# A nanobody against a HIT domain, change by change

The target is a HIT domain-containing protein from the Terrabacteria group, and the sequence used may be just one domain of it. The binding site consists mostly of loops, with some helical residues alongside.

Target sequence: MDCLFCKMIKGDVPCKKIYEDDLVIGILDLYPDSDGHTLIIPKEHYEDLTKIPNELLIHINDVVKEIMPTLMDKMKAKSFSTRVNYGESQAIKHYHMHLLPNYHMKPVTIKQDEAYDILKDVFKSN

The binder is a nanobody, numbered here sequentially along its chain, as is the target.

Starting nanobody: QVQLQESGGGLVQAGGSLRLSCAASGTIFNPDIVGWYRQAPGKERELVASIIGEDDTDYADSVKGRFTISRDNAKNTVYLQMNSLKPEDTAVYYCAVIRITRGVPITVTEYWGQGTQVTVSS

Predicted complex (target, then binder):
């Protein structure tokens, strides 16, 4: 598989993972649009919104509900946006949901590696 | 066209040290991800050390504390300092870089070196 996200999930390409469970990973976007910009990515490859099973969409939404308050707290965010791209705006053809604390409310103020230092151990699960 | 060339491999006794270099030719010395990988005979290639962005380094558990990845932007070169070498470190070592060109669509390009042999004798 030549998919960048699949390679990251296998451990073949490094990424800044802040969340993981049996079905999804959460990684920091390399070029964030807001502080703590996170991608929730299913471990199985589904090309886009039209291909991913609804049960997995429900799980992803449950993960967002679980982590959003802490992600907002750690990023000192007062607002939170999610974004799913489809078509030409979807840069990597593996379904992913963008999590965007303070999107369009404040500019990016910290580097991605600073966000990682804040978040890397926050969402550890067994 | 970009080429990566590893150097610094060779034969060393257990407990010794080697420093691998990976020099980039061409104009791509702004890689988004840099990695050192190794492949022992009959084994799959594994990620050993990485830099994400400017200086966010990480290591495989098997080499943590013994290996250090670094880069020198002025020389377009990435290094792997390997200390306290063990026979289990014997492998061909590859450097790789990943460049992510932002746009619509995003372009992801991988560049790989040809590899350098490291042999650790007991």
């Amino acid at each position: 598989m030549d998919c960048l996200f699949c390679k990251m999930i296998k451990g073949d390409v490094p990424c800044k993972k802040i969340y993981e469970d049996d079905l999804v990973i959460g990684i920091l976007d390399l070029y964030p649009d807001s502080d703590g910009h996170t991608l929730i990515i299913p471990k199985e490859h589904y090309e886009d919104l039209t291909k991913i099973p609804n049960e997995l969409l429900i799980h992803i939404n449950d993960v967002v509900k679980e982590i959003m308050p802490t992600l907002m707290d750690k990023m000192k965010a007062k607002s939170f946006s999610t974004r799913v791209n489809y078509g030409e705006s979807q840069a990597i053809k593996h379904y992913h949901m963008h999590l965007l604390p303070n999107y369009h409310m404040k500019p990016v103020t910290i580097k991605q590696d600073e966000a990682y230092d804040i978040l890397k151990d926050v969402f550890k699960s067994n | 066209q970009v080429q990566l060339q590893e150097s610094g491999g060779g034969l060393v006794q257990a407990g010794g040290s080697l420093r691998l270099s990976c020099a980039a030719s061409g104009t791509i010395f702004n890689p988004d991800i840099v990695g050192w990988y190794r492949q022992a005979p009959g084994k799959e290639r594994e990620l050993v050390a990485s830099i994400i962005g400017e200086d966010d380094t990480d290591y495989a558990d098997s080499v943590k504390g013994r290996f250090t990845i670094s880069r020198d932007n002025a020389k377009n070169t990435v290094y792997l300092q390997m200390n306290s070498l063990k026979p289990e470190d014997t492998a061909v070592y590859y450097c790789a870089v990943i460049r992510i060109t932002r746009g619509v669509p995003i372009t992801v390009t991988e560049y790989w070196g040809q590899g350098t042999q490291v042999t650790v004798s007991s």

Nothing here was measured: every structure and outcome is a computed prediction.

At the start, the nanobody's CDR1, CDR2 and framework gathered around target Pro14, while CDR3 reached target Leu4, Val13, Tyr31 and Ala91. Salt bridges joined binder Asp56 to target Lys16 and binder Glu110 to target Lys7. Each variant was built on, and compared with, the best design so far, called the parent.

## 1. Asp32 to Trp, Arg102 to Ile and Ile106 to Tyr

With binder Asp32 changed to Trp, Arg102 to Ile and Ile106 to Tyr, the variant came out far behind in the prediction. In the parent, Asp32 had touched target Leu30 and hydrogen-bonded to Tyr31, Arg102 had rested against that same tyrosine, and Ile106 had met target Ala91. The variant could not be placed reliably, and no single change can take the blame.

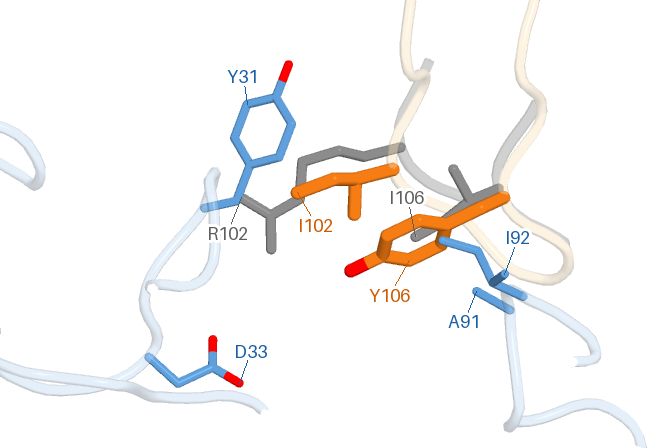
Binder Arg102 to Ile and Ile106 to Tyr, with old side chains in gray, new ones in orange, and target Tyr31, Asp33, Ala91 and Ile92 in blue. Throughout, dashed lines are the polar contacts of just the one model drawn; the description keeps to bonds found in a majority of the models.

## 2. Ile106 to Leu

Changing CDR3's Ile106 to Leu left the prediction about level. Leucine kept the contact with target Ala91 and added a hydrogen bond between their backbones, but packing was lost between binder Asp32 and target Tyr31, and between binder Ile52 and target Cys15. The starting design remained the parent.

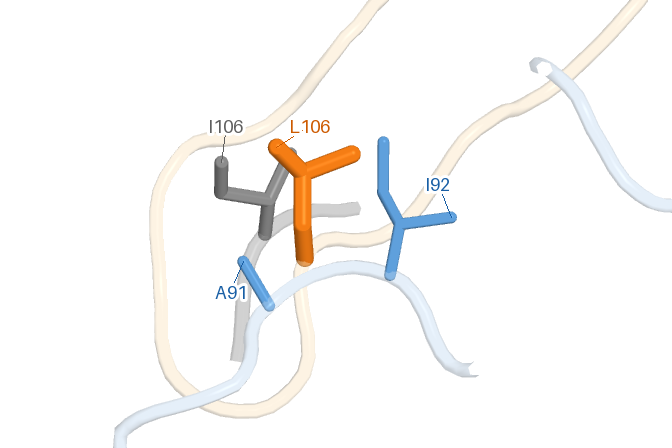
Binder Ile106 to Leu, beside target Ala91 and Ile92.

## 3. Val34 to Ile, Ile106 to Leu and Thr107 to Ile

Binder Val34 to Ile, Ile106 to Leu and Thr107 to Ile together came out ahead in the prediction. Leu106 lay against target Ala91, as isoleucine had, while positions 34 and 107 made no lasting contact before or after. Since Leu106 alone had been neutral, the other changes probably contributed, perhaps by shaping the loops, though the contacts do not show how. All three were carried forward.

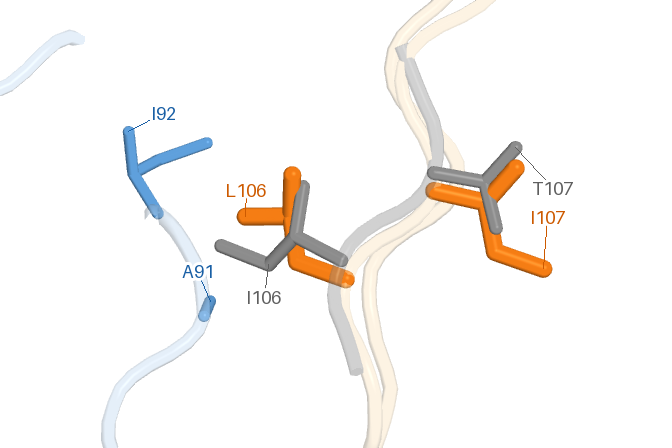
Binder Ile106 to Leu and Thr107 to Ile, with target Ala91 and Ile92.

## 4. Ile52 to Thr

Ile52 to Thr, in CDR2, put the variant far behind in the prediction. Isoleucine had leaned on target Pro14 and Lys16; with threonine, no dependable binding arrangement emerged. A short polar side chain may offer too little surface to pack here.

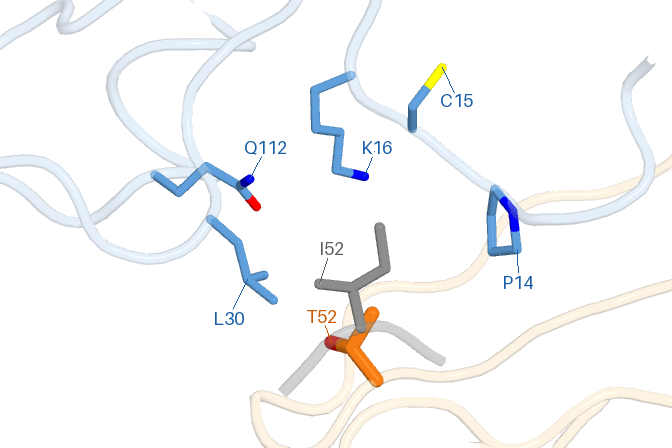
Binder Ile52 to Thr, near target Pro14, Lys16 and Leu30.

## 5. Arg102 to His

When CDR3's Arg102 became His, the design came out behind in the prediction. Both side chains lay against target Tyr31, although binder Glu110 lost its packing with target Lys7. Histidine is shorter and may cover the tyrosine less well, but the contacts leave the cause open.

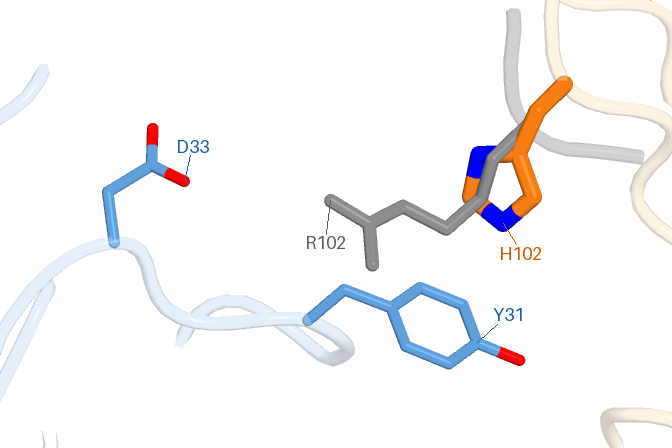
Binder Arg102 to His, beside target Tyr31 and Asp33.

## 6. Ile100 to Arg

Ile100 to Arg, also in CDR3, came out roughly even with the parent. Isoleucine had only grazed target Leu30 and Tyr31, whereas arginine lay against Leu4 and Leu30 and made a backbone hydrogen bond to Tyr31. The nanobody shifted, gaining a salt bridge from its Arg102 to target Asp33 but losing packing at target Asp12 and Pro14. Gains and losses seemingly cancelled, and Ile100 stayed.

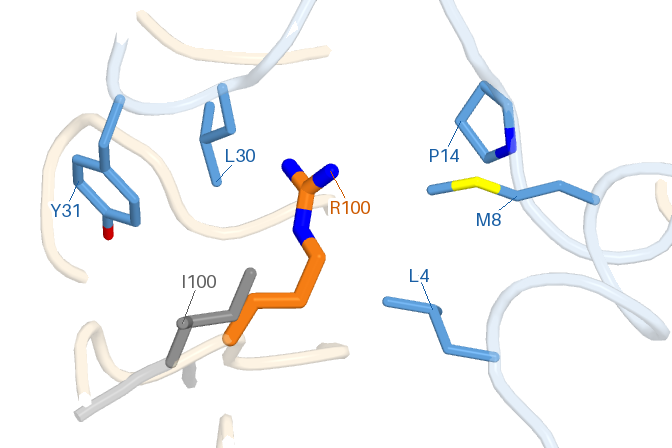
Binder Ile100 to Arg, among target Leu4, Leu30 and Tyr31.

## 7. Asp32 to Glu

In CDR1, Asp32 to Glu made no real difference to the prediction. Aspartate had touched and hydrogen-bonded to target Tyr31, and the longer glutamate found no steady partner. That bond appeared dispensable, though new packing by CDR2 may have compensated. The parent was kept.

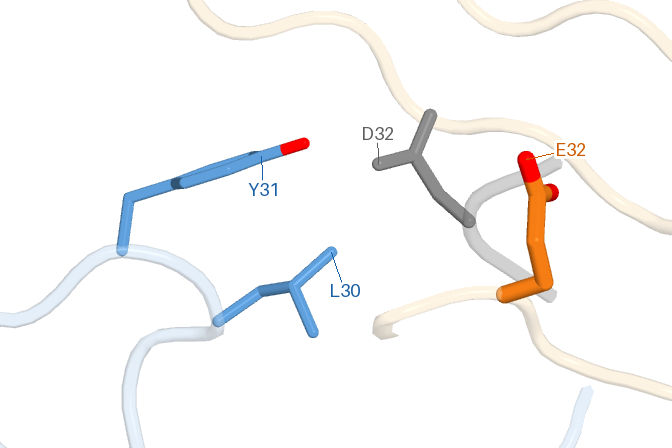
Binder Asp32 to Glu, near target Leu30 and Tyr31.

## 8. Arg102 to Tyr

The variant with binder Arg102 changed to Tyr finished level in the prediction. The new ring rested against target Tyr31, as arginine had, while binder Asp32 lost its hydrogen bond to that residue. Set beside histidine, this suggests that side-chain size mattered more here than positive charge. Arg102 was retained.

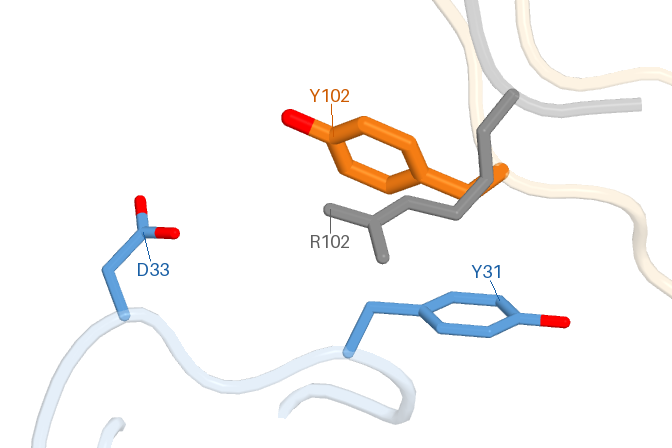
Binder Arg102 to Tyr, with target Tyr31 and Asp33.

## 9. Asp32 to Thr

Binder Asp32 to Thr came out neither ahead nor behind. Threonine gave up aspartate's contact and hydrogen bond with target Tyr31, while packing elsewhere was both gained and lost. The negative charge seemed unnecessary, but removing it earned nothing, so the parent stood.

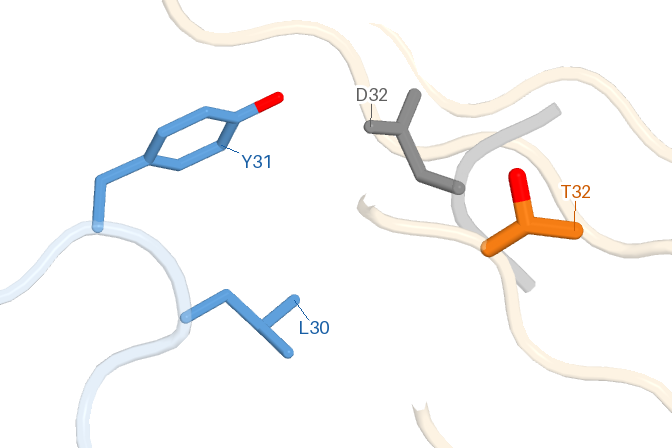
Binder Asp32 to Thr, near target Leu30 and Tyr31.

## 10. Asp56 to Lys

Reversing a CDR2 charge, Asp56 to Lys, left the design behind in the prediction. Aspartate had formed a salt bridge with target Lys16, despite sitting near the like-charged Asp113. Lysine instead bridged to target Asp117 and touched Lys16, Asp113 and Tyr116. The original pairing was probably worth more, and the change also put a positive side chain beside the positive Lys16.

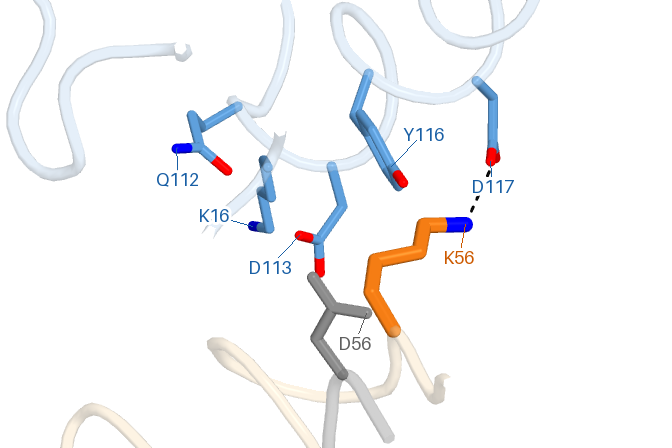
Binder Asp56 to Lys, among target Lys16, Asp113, Tyr116 and Asp117.

## 11. Asp32 to Phe

With binder Asp32 changed to Phe, the prediction was essentially unchanged. The ring did not replace aspartate's contacts with target Tyr31, and the nanobody shifted, bringing its Glu54 into a backbone hydrogen bond with target Asp113. Acidic, small polar and aromatic side chains had now fared alike at position 32, and Asp32 stayed.

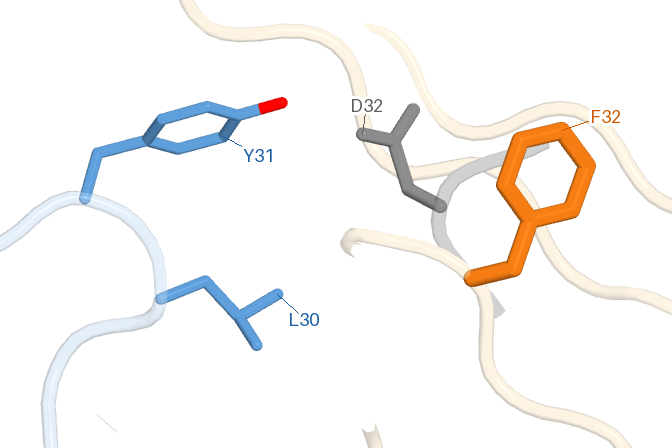
Binder Asp32 to Phe, near target Leu30 and Tyr31.

## 12. Ile52 to Arg

Binder Ile52 to Arg came out ahead in the prediction. Arginine gave up isoleucine's packing with target Pro14 and Lys16 and only brushed Leu30 and Gln112. Meanwhile, binder Ile100 settled against target Leu4 and Leu30 and made a backbone hydrogen bond to Tyr31, while binder Asp32 lost its bond there. Arginine's reach, which threonine lacks, may have helped seat the loops, although such light contacts cannot fully explain the gain. This variant became the parent.

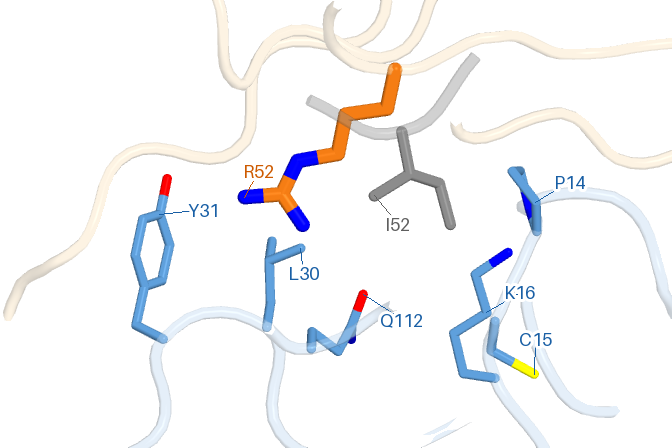
Binder Ile52 to Arg, with target Pro14, Lys16, Leu30 and Gln112.

## 13. Arg52 to Asp, Asp56 to Ser and Gly103 to Leu

Combining binder Arg52 to Asp, Asp56 to Ser and Gly103 to Leu sent the design far behind in the prediction, with no trustworthy placement on the target. The changes shortened position 52, removed the charge paired with target Lys16, and added bulk where glycine had skimmed target Ala91. The first two echo earlier setbacks, but their effects cannot be separated.

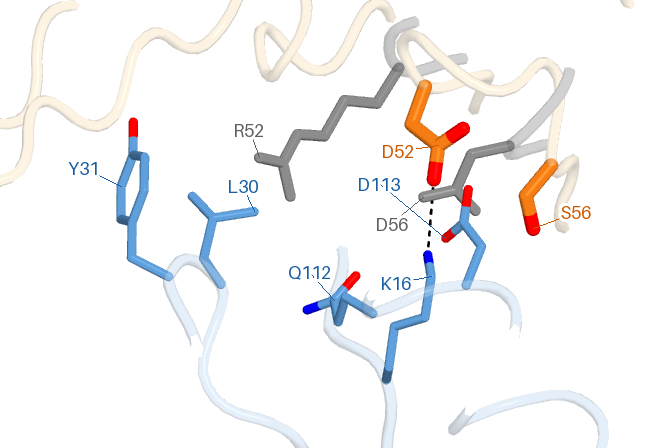
Binder Arg52 to Asp and Asp56 to Ser, near target Lys16, Leu30, Gln112 and Asp113.

## 14. Val104 to Leu

Val104 to Leu, in CDR3, moved the design ahead in the prediction. Both residues sat against target Ser89 and Ala91, so no new partner accounts for the gain. Leucine's extra carbon and longer reach may simply fit this loop more snugly. The change was carried forward.

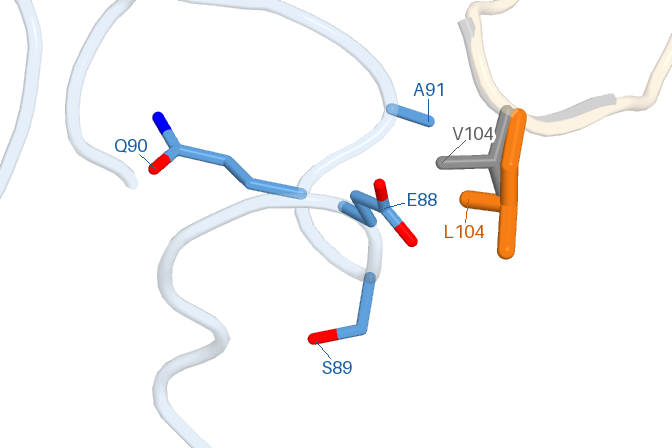
Binder Val104 to Leu, beside target Ser89 and Ala91.

## 15. Ser50 to Gly, Arg102 to Lys and Leu106 to Asp

Binder Ser50 to Gly, Arg102 to Lys and Leu106 to Asp came out far behind in the prediction. In the parent, Ser50 had touched target Pro14, Arg102 had met Tyr31 and formed a salt bridge with Asp33, and Leu106 had covered Ala91 and Ile92. No credible complex emerged for the variant. Placing a charge against those nonpolar residues is a plausible cost, but that change was never tried alone.

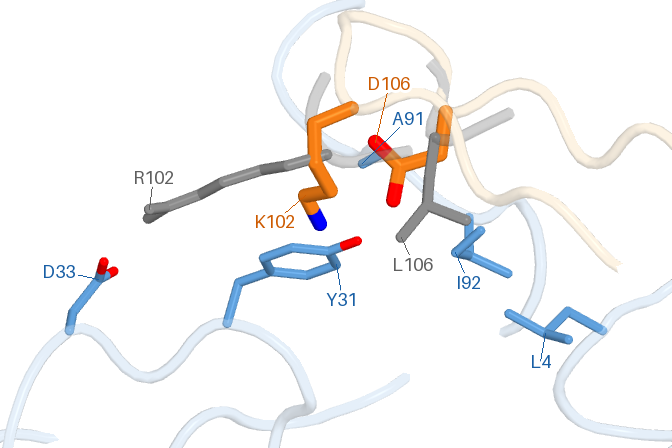
Binder Arg102 to Lys and Leu106 to Asp, with target Tyr31, Asp33, Ala91 and Ile92.

## What this target wants from a binder

The best design was variant 14, carrying Val34 to Ile, Ile52 to Arg, Val104 to Leu, Ile106 to Leu and Thr107 to Ile. It came out far ahead of the start in the prediction, with moderate confidence in its modelled interface.

Final nanobody: QVQLQESGGGLVQAGGSLRLSCAASGTIFNPDIIGWYRQAPGKERELVASIRGEDDTDYADSVKGRFTISRDNAKNTVYLQMNSLKPEDTAVYYCAVIRITRGLPLIVTEYWGQGTQVTVSS

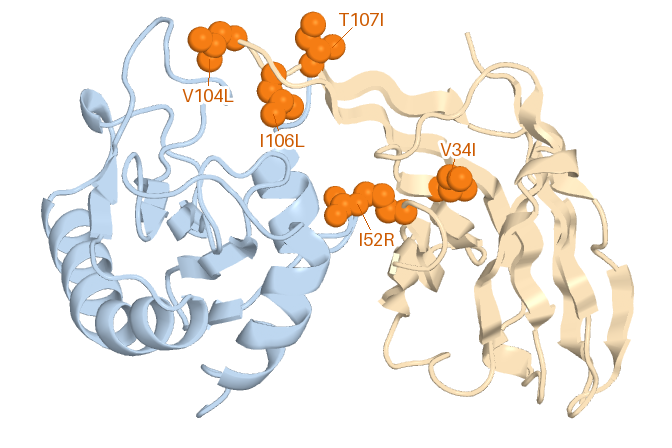
The final complex, with the target pale blue, the binder pale orange, and side chains that differ from the start as orange spheres.

The predictions favor a largely nonpolar CDR3, with Leu104 and Leu106 against the target loop around Ala91, and Ile98, Ile100 and Val108 covering target Val13, Leu30 and Leu4. Binder Ile33, Leu47 and Ser50 surround target Pro14, though none was varied alone.

Polar contacts complete the interface. Binder position 52 did best with arginine, which in the final model touched target Leu30 and hydrogen-bonded to Gln112. Position 56 favors an acid facing target Lys16, and position 102 a large side chain, Arg or Tyr, against target Tyr31. Binder Glu44 and Glu110, never changed, paired with target Lys10 and Lys7. Position 32 tolerated varied chemistry without benefit.

The predictions argue against a short polar residue at binder position 52, lysine at 56 and histidine at 102, and more tentatively against an acid at 106.